How can a small protein grip a surface that mixes exposed backbone, greasy side chains and scattered charges? It has to supply hydrogen-bond partners for the backbone and cover the nonpolar patches without crowding them or bringing like charges together. Here the surface belongs to a bacterial radical SAM protein, possibly a single domain of it, and the binder is a 76-residue miniprotein.

Target sequence: MDGIVDIYMPDFKFWDPEMAKKYVKAKDYPEAARQAIQEMHRQVGDLVFDENGLARRGLLVRHLIMPGGIAGTREIMRFLAEELSPYAYVNLMDQYHPAGQVGFEKYAEINRGISREDYEEAVSVAKEAGLSRFDVRRPLTPFFRKTW

Starting binder: SRRERLRRRARRFLRRLRDIFRARALADVIVVLNPGDGVTLAATPLDSDEDDVYFELIEYDPEGRPLDSVRLRLRR

Structure prediction before any mutation:
């Protein structure tokens, strides 16, 4: 894939192996995601746009904000800023809604939506970690342009 | 046919993706080629199960309209 892929848009879901084991049945997911994202960044670099605002090459990390901090957003943002690049481009997604097996008896700790305060805290955490490039809209399509 | 051409490009994609992503992270990545330069090609993850990862491989025209697509399976 080196030299062939122009844009990678990985989803970094969980920092804690125990949360990854619980919610995606993969305790090794966080380490695999970190390694994959580092390799993607090595191949394509930070995200760049052309003169018309079209994304042309680079890495965009998608991250879904979850209730109760279970995704480990602070740790993920610190990893991106400190181990990857302070110019890492992030799509902070706030569209979590309880579904599937989530309910009062099972996964009750995430049986709520994301509040405005939860979202604002996640943005603040990302800025404190050193990130400055965010897309705050819904999940982006593979063909996307800057909105600003 | 255009679908057959898309499937051949997809096979090259799948082989190369495997080497980079170490299986588990592969299921969550969107991969884009040639954005806005003629025909854009994107591999978008679909719902997956324990044994397989599914992708939709989509072609886009220069205006971002979808042209053609195929569904692909990669064994974990």
């Amino acid at each position: 894939m080196d030299g062939i892929v122009d844009i990678y848009m990985p989803d970094f879901k969980f920092w804690d192996p125990e949360m990854a084991k619980k919610y995606v049945k993969a305790k090794d997911y966080p380490e695999a995601a970190r390694q994959a994202i580092q390799e993607m960044h090595r191949q394509v670099g930070d995200l760049v746009f052309d003169e018309n605002g079209l994304a042309r090459r680079g890495l965009l990390v998608r991250h879904l904000i979850m209730p109760g901090g279970i995704a480990g957003t602070r740790e993920i943002m610190r990893f991106l800023a400190e181990e990857l690049s302070p110019y890492a481009y992030v799509n902070l997604m706030d569209q979590y809604h309880p579904a599937g097996q989530v309910g009062f008896e099972k996964y009750a700790e995430i049986n709520r939506g994301i509040s405005r305060e939860d979202y604002e805290e996640a943005v603040s955490v990302a800025k404190e970690a050193g990130l400055s490039r965010f897309d705050v809209r819904r999940p982006l399509t593979p063909f996307f342009r800057k909105t600003w | 046919s255009r679908r057959e051409r898309l499937r051949r490009r997809a096979r090259r994609f799948l082989r190369r993706l495997r080497d980079i992503f170490r299986a588990r992270a592969l299921a969550d990545v969107i991969v884009v080629l040639n954005p806005g330069d003629g025909v854009t090609l994107a591999a978008t993850p679909l719902d997956s199960d324990e044994d397989d990862v599914y992708f939709e491989l989509i072609e886009y025209d220069p205006e971002g309209r979808p042209l053609d697509s195929v569904r692909l399976r990669l064994r974990r």

All structures and outcomes here come from computational prediction, and no binding has been measured.

At the start, the binder's first strand pairs with the target's backbone from Asp6 to Met9. Its first helix lies against target Met1 and Ile4, and its second strand meets target Pro142 and Phe143. Each mutant is made from the running best, initially this design, and compared with it.

What happens when I30W, P35D and T40Y are made together? Binder Ile30, in the first strand, pairs with the backbone of target Met9 and contacts Met9, Arg62 and Pro142. The binder's loop residue Pro35 rests against target Asp6, Ile7 and Arg56, while its second-strand Thr40 meets Phe143.

Result: The combination is predicted to be severely damaging and is dropped. No reliable binding arrangement emerges. The new aromatic rings may be too bulky, or the aspartate may repel target Asp6, but these effects cannot be separated.

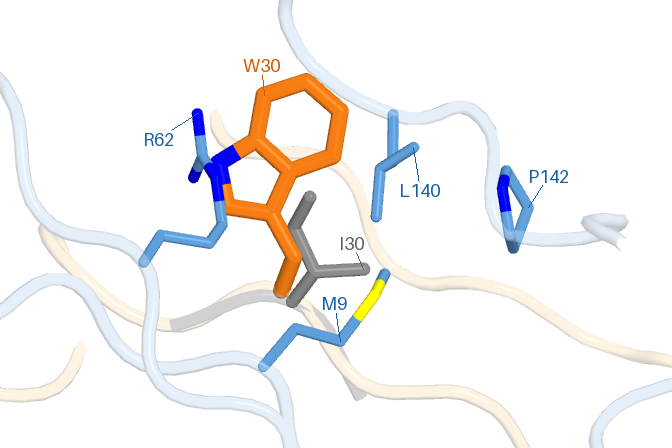
I30W is shown with the old side chain in gray, the new one in orange, and target Met9, Arg62, Leu140 and Pro142 in blue. Here and below, any dashes link polar atoms that lie close in one sampled model; the description keeps to bonds found in a majority of the models.

How does T40N fare? It replaces the second-strand threonine that leans on target Phe143.

Result: The modelled interaction gets weaker, with no trustworthy placement of the binder, so Thr40 stays. Asparagine lacks threonine's methyl group and is less suited to a strand, and either difference could matter beside an aromatic ring.

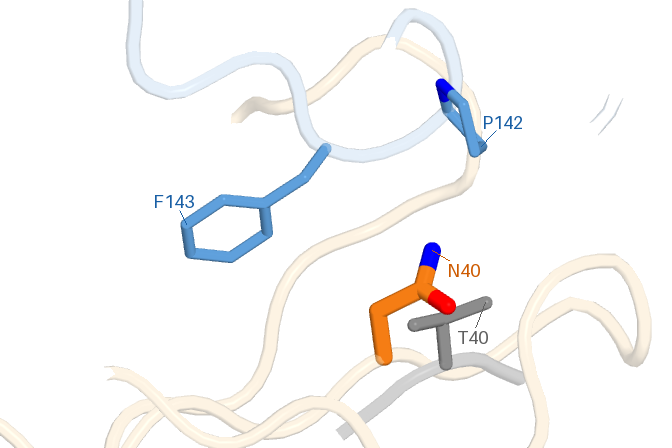
T40N is shown with target Pro142 and Phe143.

What do I30T, V32I and P35L do together? Binder Ile30 sits against target Met9, Arg62 and Pro142, and Pro35 against Asp6, Ile7 and Arg56. Between them, Val32 hydrogen-bonds to the backbone of target Asp6 and Ile7 and touches Ile7 and Pro142.

Result: The set is predicted to be tolerated, with no clear gain, and is not adopted. Thr30 holds only Met9, Ile32 keeps valine's contacts, and Leu35 has no steady partner. Binder Asp28 also comes near the like-charged target Asp11. The preserved strand pairing may explain why little changes.

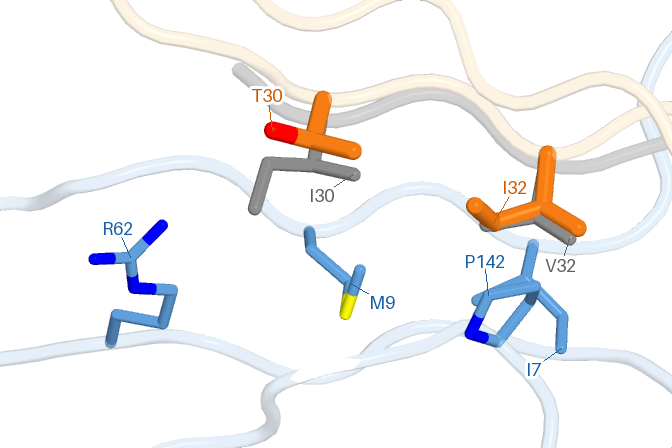
V32I and I30T are shown with target Ile7, Met9, Arg62 and Pro142.

What follows from I30L, which swaps the binder residue beside target Met9, Arg62 and Pro142 for its isomer?

Result: The modelled interaction becomes much weaker, no dependable complex is found, and Ile30 stays. Isoleucine and threonine branch at the beta carbon, which favors a strand conformation, whereas leucine and tryptophan do not. Shape probably matters more here than greasiness.

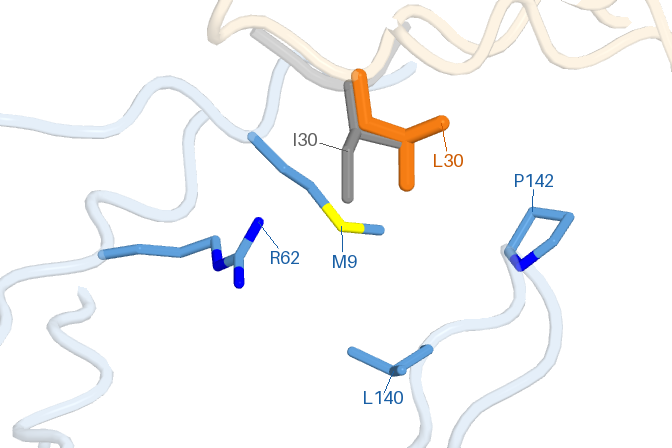
I30L is shown with target Met9, Arg62, Leu140 and Pro142.

What is the effect of D28L? Binder Asp28, in the second helix, forms a salt bridge with target Lys13 and hydrogen bonds involving backbone with Asp11 and Arg62.

Result: This mutation is predicted to be highly damaging and is rejected. The binder's position becomes uncertain. A larger, nonpolar side chain plausibly fits poorly among these charged neighbors.

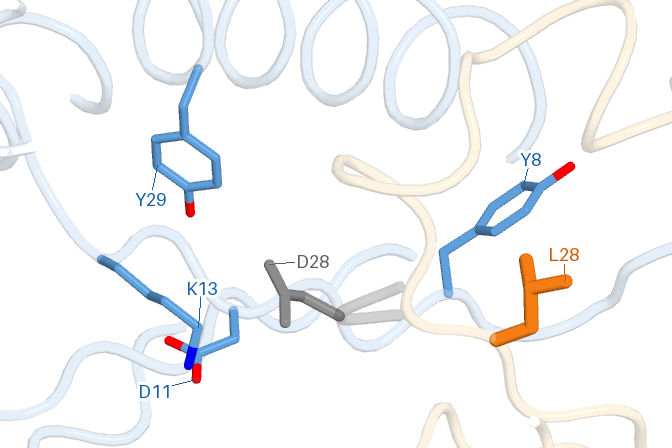
D28L is laid onto the earlier design's pose, with target Tyr8, Asp11, Lys13 and Tyr29.

How do V29L, I30T and L33R behave as a set? All lie in the binder's first strand, where Val29 touches target Pro10 and Met40, Ile30 touches Met9, Arg62 and Pro142, and Leu33 touches Ile4.

Result: The modelled interaction gets much stronger, and this mutant becomes the running best. Leu29 additionally reaches target Tyr8, Thr30 retains Met9 and Pro142, and Arg33 adds a hydrogen bond to the backbone of Ile4. Binder Asp37 gains a salt bridge with target Arg56, although Pro35 loses Ile7 and binder Asp28 presses close to Asp11. Fuller packing and the added polar bonds may all help, but no single mutation can be credited.

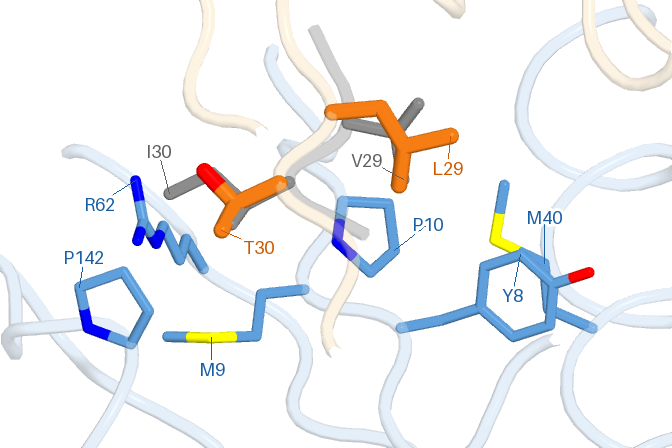
I30T and V29L are shown with target Tyr8, Met9, Pro10, Met40, Arg62 and Pro142.

What does V32I do by itself in this background? Binder Val32 pairs with the backbone of target Asp6 and Ile7, its side chain against Ile7 and Pro142.

Result: A much weaker interaction is predicted, so valine remains. Ile32 keeps those contacts and adds target Met9, but binder Thr30 loses Pro142. The extra carbon may crowd a shared space. Since V32I was tolerated in an earlier combination, its cost seems to depend on its neighbors.

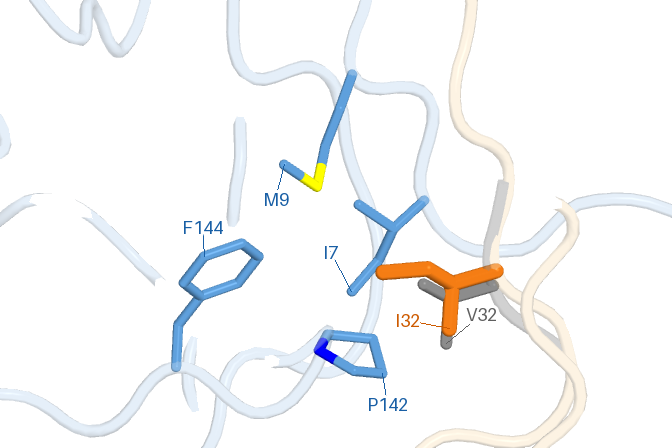
V32I is shown with target Ile7, Met9, Pro142 and Phe144.

How does the complex respond to N34R? Binder Asn34, in the loop after the first strand, makes a backbone hydrogen bond with target Asp6.

Result: The mutation is predicted to be damaging and is set aside. Arg34 keeps that bond, touches target Leu54 and Arg56, and hydrogen-bonds to the backbone of Ala55 and Pro142. However, it brings positive charge near Arg56, and binder Pro35 loses Asp6 and Arg56. Repulsion and a disturbed loop probably outweigh the additions.

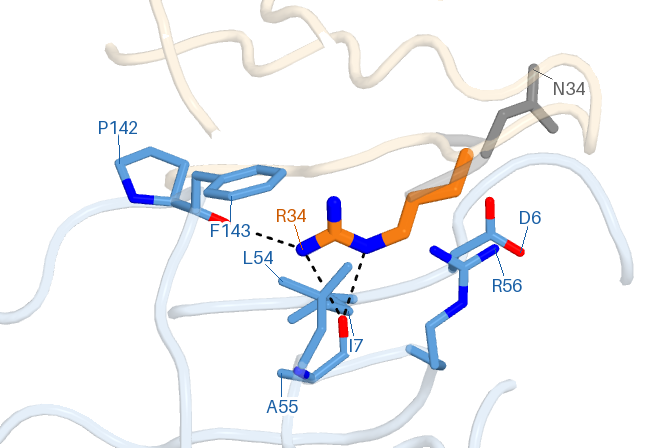
N34R is shown with target Asp6, Ile7, Leu54, Ala55, Arg56, Pro142 and Phe143.

What comes of R24P, A25V and D28S in the binder's second helix? Arg24 touches target Ala26 and Tyr29 and forms a salt bridge with the target's Asp28. Ala25 has no steady partner. The binder's own Asp28 bridges to target Lys13 and bonds to the backbone of Asp11, close to that residue's negative charge.

Result: The trio is predicted to be strongly advantageous and joins the running best. Pro24 touches target Ala26, Val25 reaches Ala32 and Ala36, Ser28 rests against Asp11, and Pro35 regains Ile7. The salt bridges from positions 24 and 28 disappear, as does the backbone bond to Asp11. New nonpolar contact and relief of repulsion may more than compensate, though their shares are unknown.

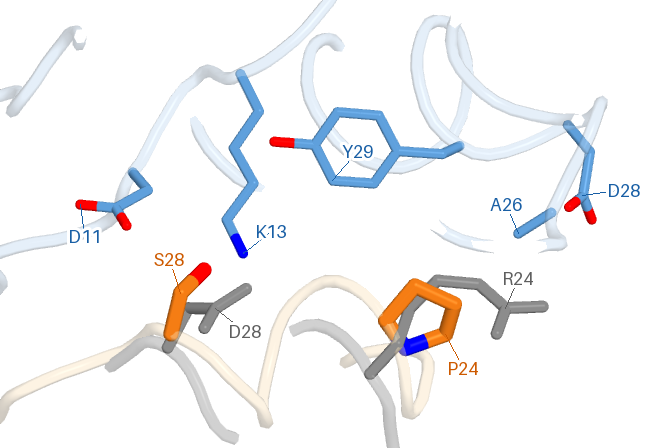
D28S and R24P are shown with target Asp11, Lys13, Ala26, Asp28 and Tyr29.

What about P66V, at a binder loop position with no steady target contact?

Result: The modelled interaction strengthens, and Val66 is carried forward. It has no steady target partner either, so the contacts do not explain the gain.

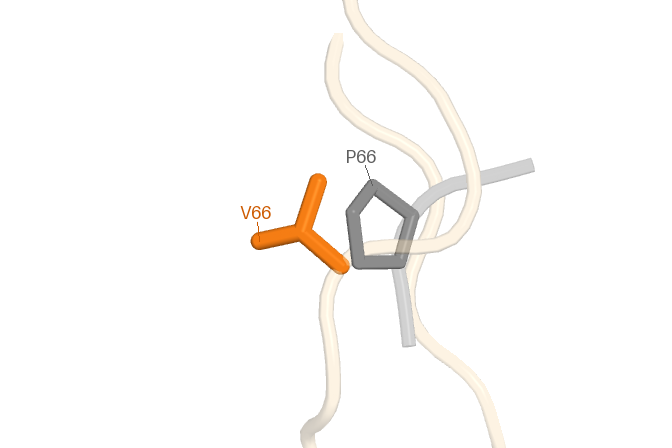
P66V is shown with no target residue close enough to be drawn.

How does L46D turn out? Binder Leu46, in the second strand, only grazes target Gln101.

Result: Predicted binding weakens, and Leu46 is kept. Asp46 has no lasting target contact, and binder Leu17 loses target Tyr8. Aspartate is a poor strand former, so the effect may act through the binder's fold.

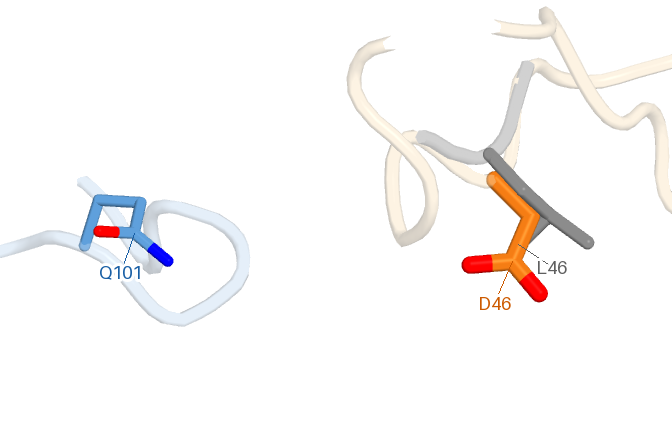
L46D is shown with target Gln101.

What happens with D61F? Binder Asp61 lies in a loop, just brushing target Phe143.

Result: The change is predicted to be very damaging and is discarded. No credible docking remains. So faint a contact does not explain this, though the aspartate may help shape its loop.

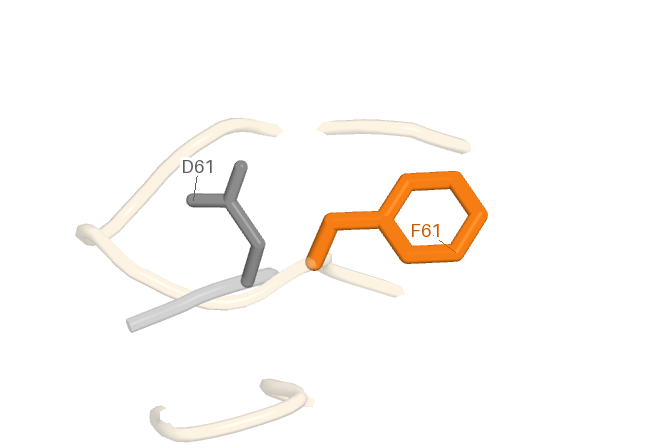
D61F is laid onto the earlier design's pose, with no target residue close enough to be drawn.

What does L46Q do, placing an amide where binder Leu46 skims target Gln101?

Result: The modelled interaction is weaker, so leucine stays. Gln46 does touch Gln101 and hydrogen-bond to it. With both polar replacements losing ground, leucine's nonpolar character may support the binder itself.

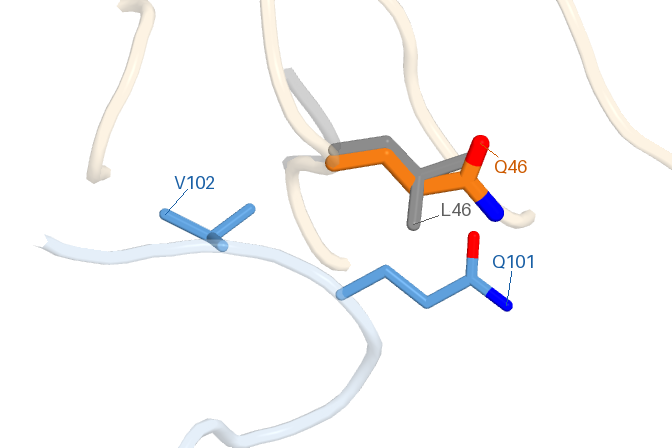
L46Q is shown with target Gln101 and Val102.

How do S28Q, R33Q and G64A fare together? Binder Ser28 touches target Asp11, Arg33 lies against Ile4 and bonds to its backbone, and the loop residue Gly64 lightly brushes Phe143.

Result: This mutant is predicted to bind far more weakly and is dropped. Its placement is unreliable. Glutamine may be too large at position 28, as leucine seemed to be, but losing the arginine or the flexible glycine could also be responsible.

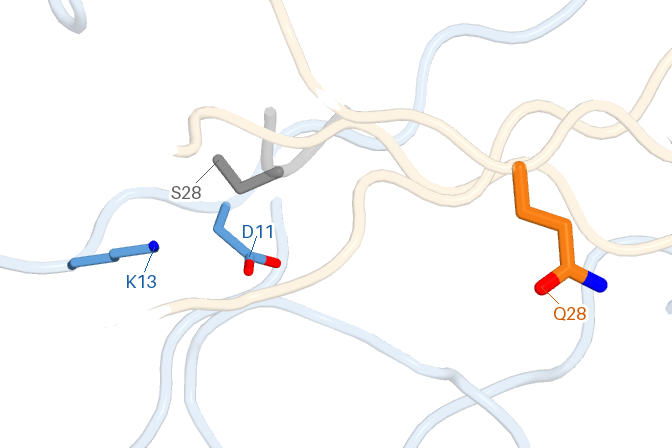
S28Q is laid onto the earlier design's pose, with target Asp11 and Lys13.

What is the outcome of Y60F, which removes the hydroxyl from a third-strand binder tyrosine lying against target Phe143?

Result: The modelled interaction weakens greatly, and Tyr60 is retained. Phe60 touches target Thr141 and Pro142 as well as Phe143, and binder Phe13 gains Val5. However, Leu17 loses target Tyr8 and Thr30 loses Pro142, suggesting that the binder settles differently at a cost to central contacts.

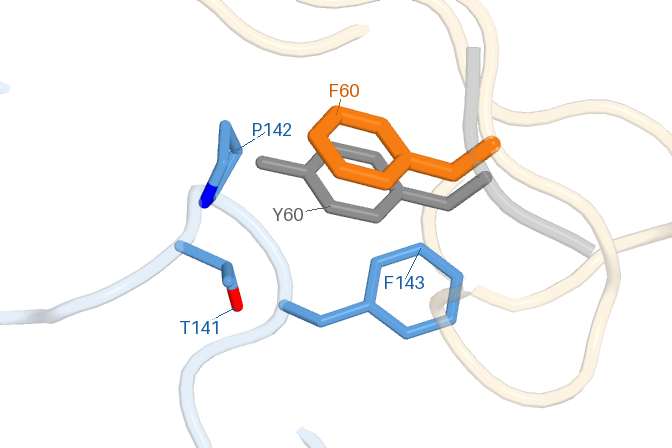
Y60F is shown with target Thr141, Pro142 and Phe143.

What does P45Y bring? Binder Pro45, in the second strand, makes only glancing contact with target Gly100.

Result: It is predicted to be heavily damaging and is not kept. Tyr45 finds no steady partner, and binder Leu29 loses target Tyr8. Proline's rigidity may help position the neighboring structure.

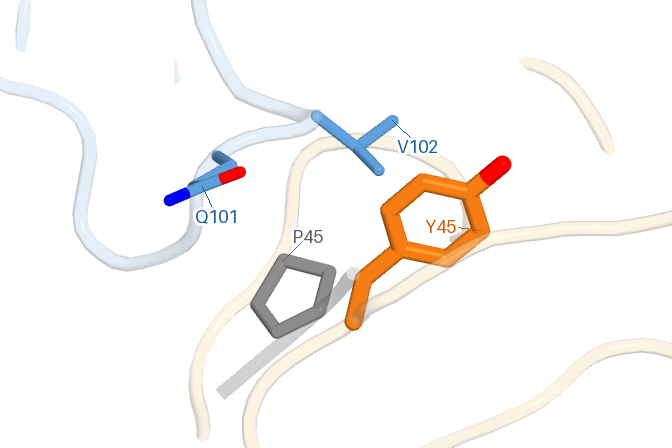
P45Y is shown with target Gln101 and Val102.

What results from R16K, S28A and D37E? Binder Arg16, in the first helix, lies against target Met1 and Ile4. Ser28 touches Asp11, and the loop residue Asp37 now only grazes Arg56.

Result: The modelled interaction is essentially unchanged, and the running best stands. Lys16 retains just a faint contact with Ile4, Ala28 adds a backbone hydrogen bond with Asp11, and Glu37 forms a salt bridge with Arg56. Gains and losses may cancel.

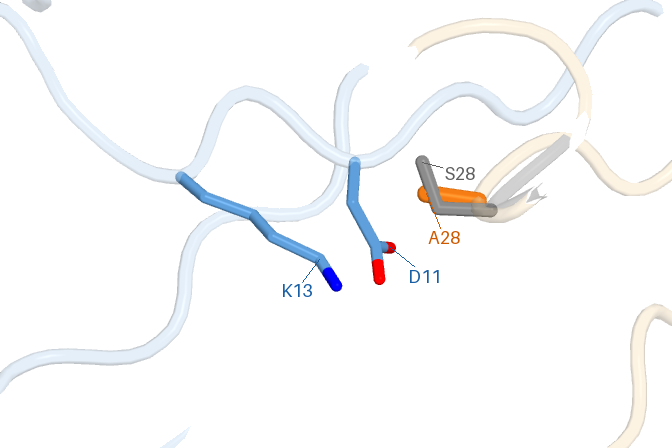
S28A is shown with target Asp11 and Lys13.

The best design overall carries R24P, A25V, D28S, V29L, I30T, L33R and P66V. Its interface is confidently modelled, and it is predicted to bind much more strongly than the start.

Final binder: SRRERLRRRARRFLRRLRDIFRAPVLASLTVVRNPGDGVTLAATPLDSDEDDVYFELIEYDPEGRVLDSVRLRLRR

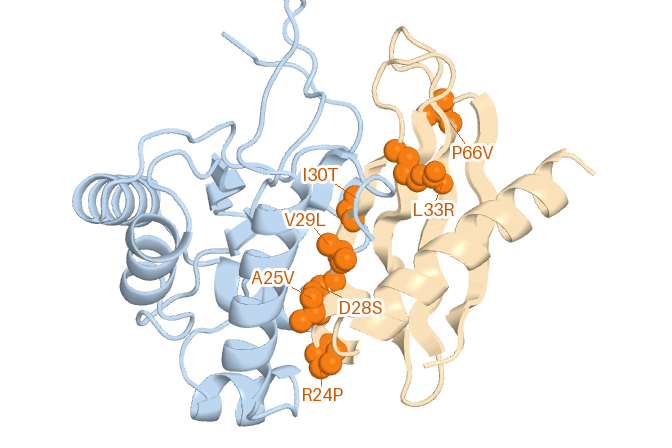
The whole final complex is shown with the target in pale blue, the binder in pale orange, and side chains that differ from the start as orange spheres.

For this target, the predictions favor a strand that pairs with the backbone from Asp6 to Met9, with compact, beta-branched side chains at binder positions 30 and 32, here threonine and valine. They favor nonpolar cover from binder Phe21, Val25 and Leu29 over target Tyr8, Pro10, Ala32, Ala36 and Met40. Binder Arg33 and the first helix hold the target's N-terminal residues, while Thr40 and Tyr60 meet Phe143. Beside target Asp11, a small, uncharged residue at position 28 appears suitable. The preferences at 25, 28, 29 and 33 rest largely on combined mutations.

The predictions disfavor leucine at 30, isoleucine at 32 in the improved strand, larger residues at 28, asparagine at 40, phenylalanine at 60 and arginine at 34 near target Arg56. They also favor retaining binder Pro45, Leu46 and Asp61, which hardly touch the target. Added contacts alone are a poor guide, since several mutants gain them while their modelled interaction gets weaker.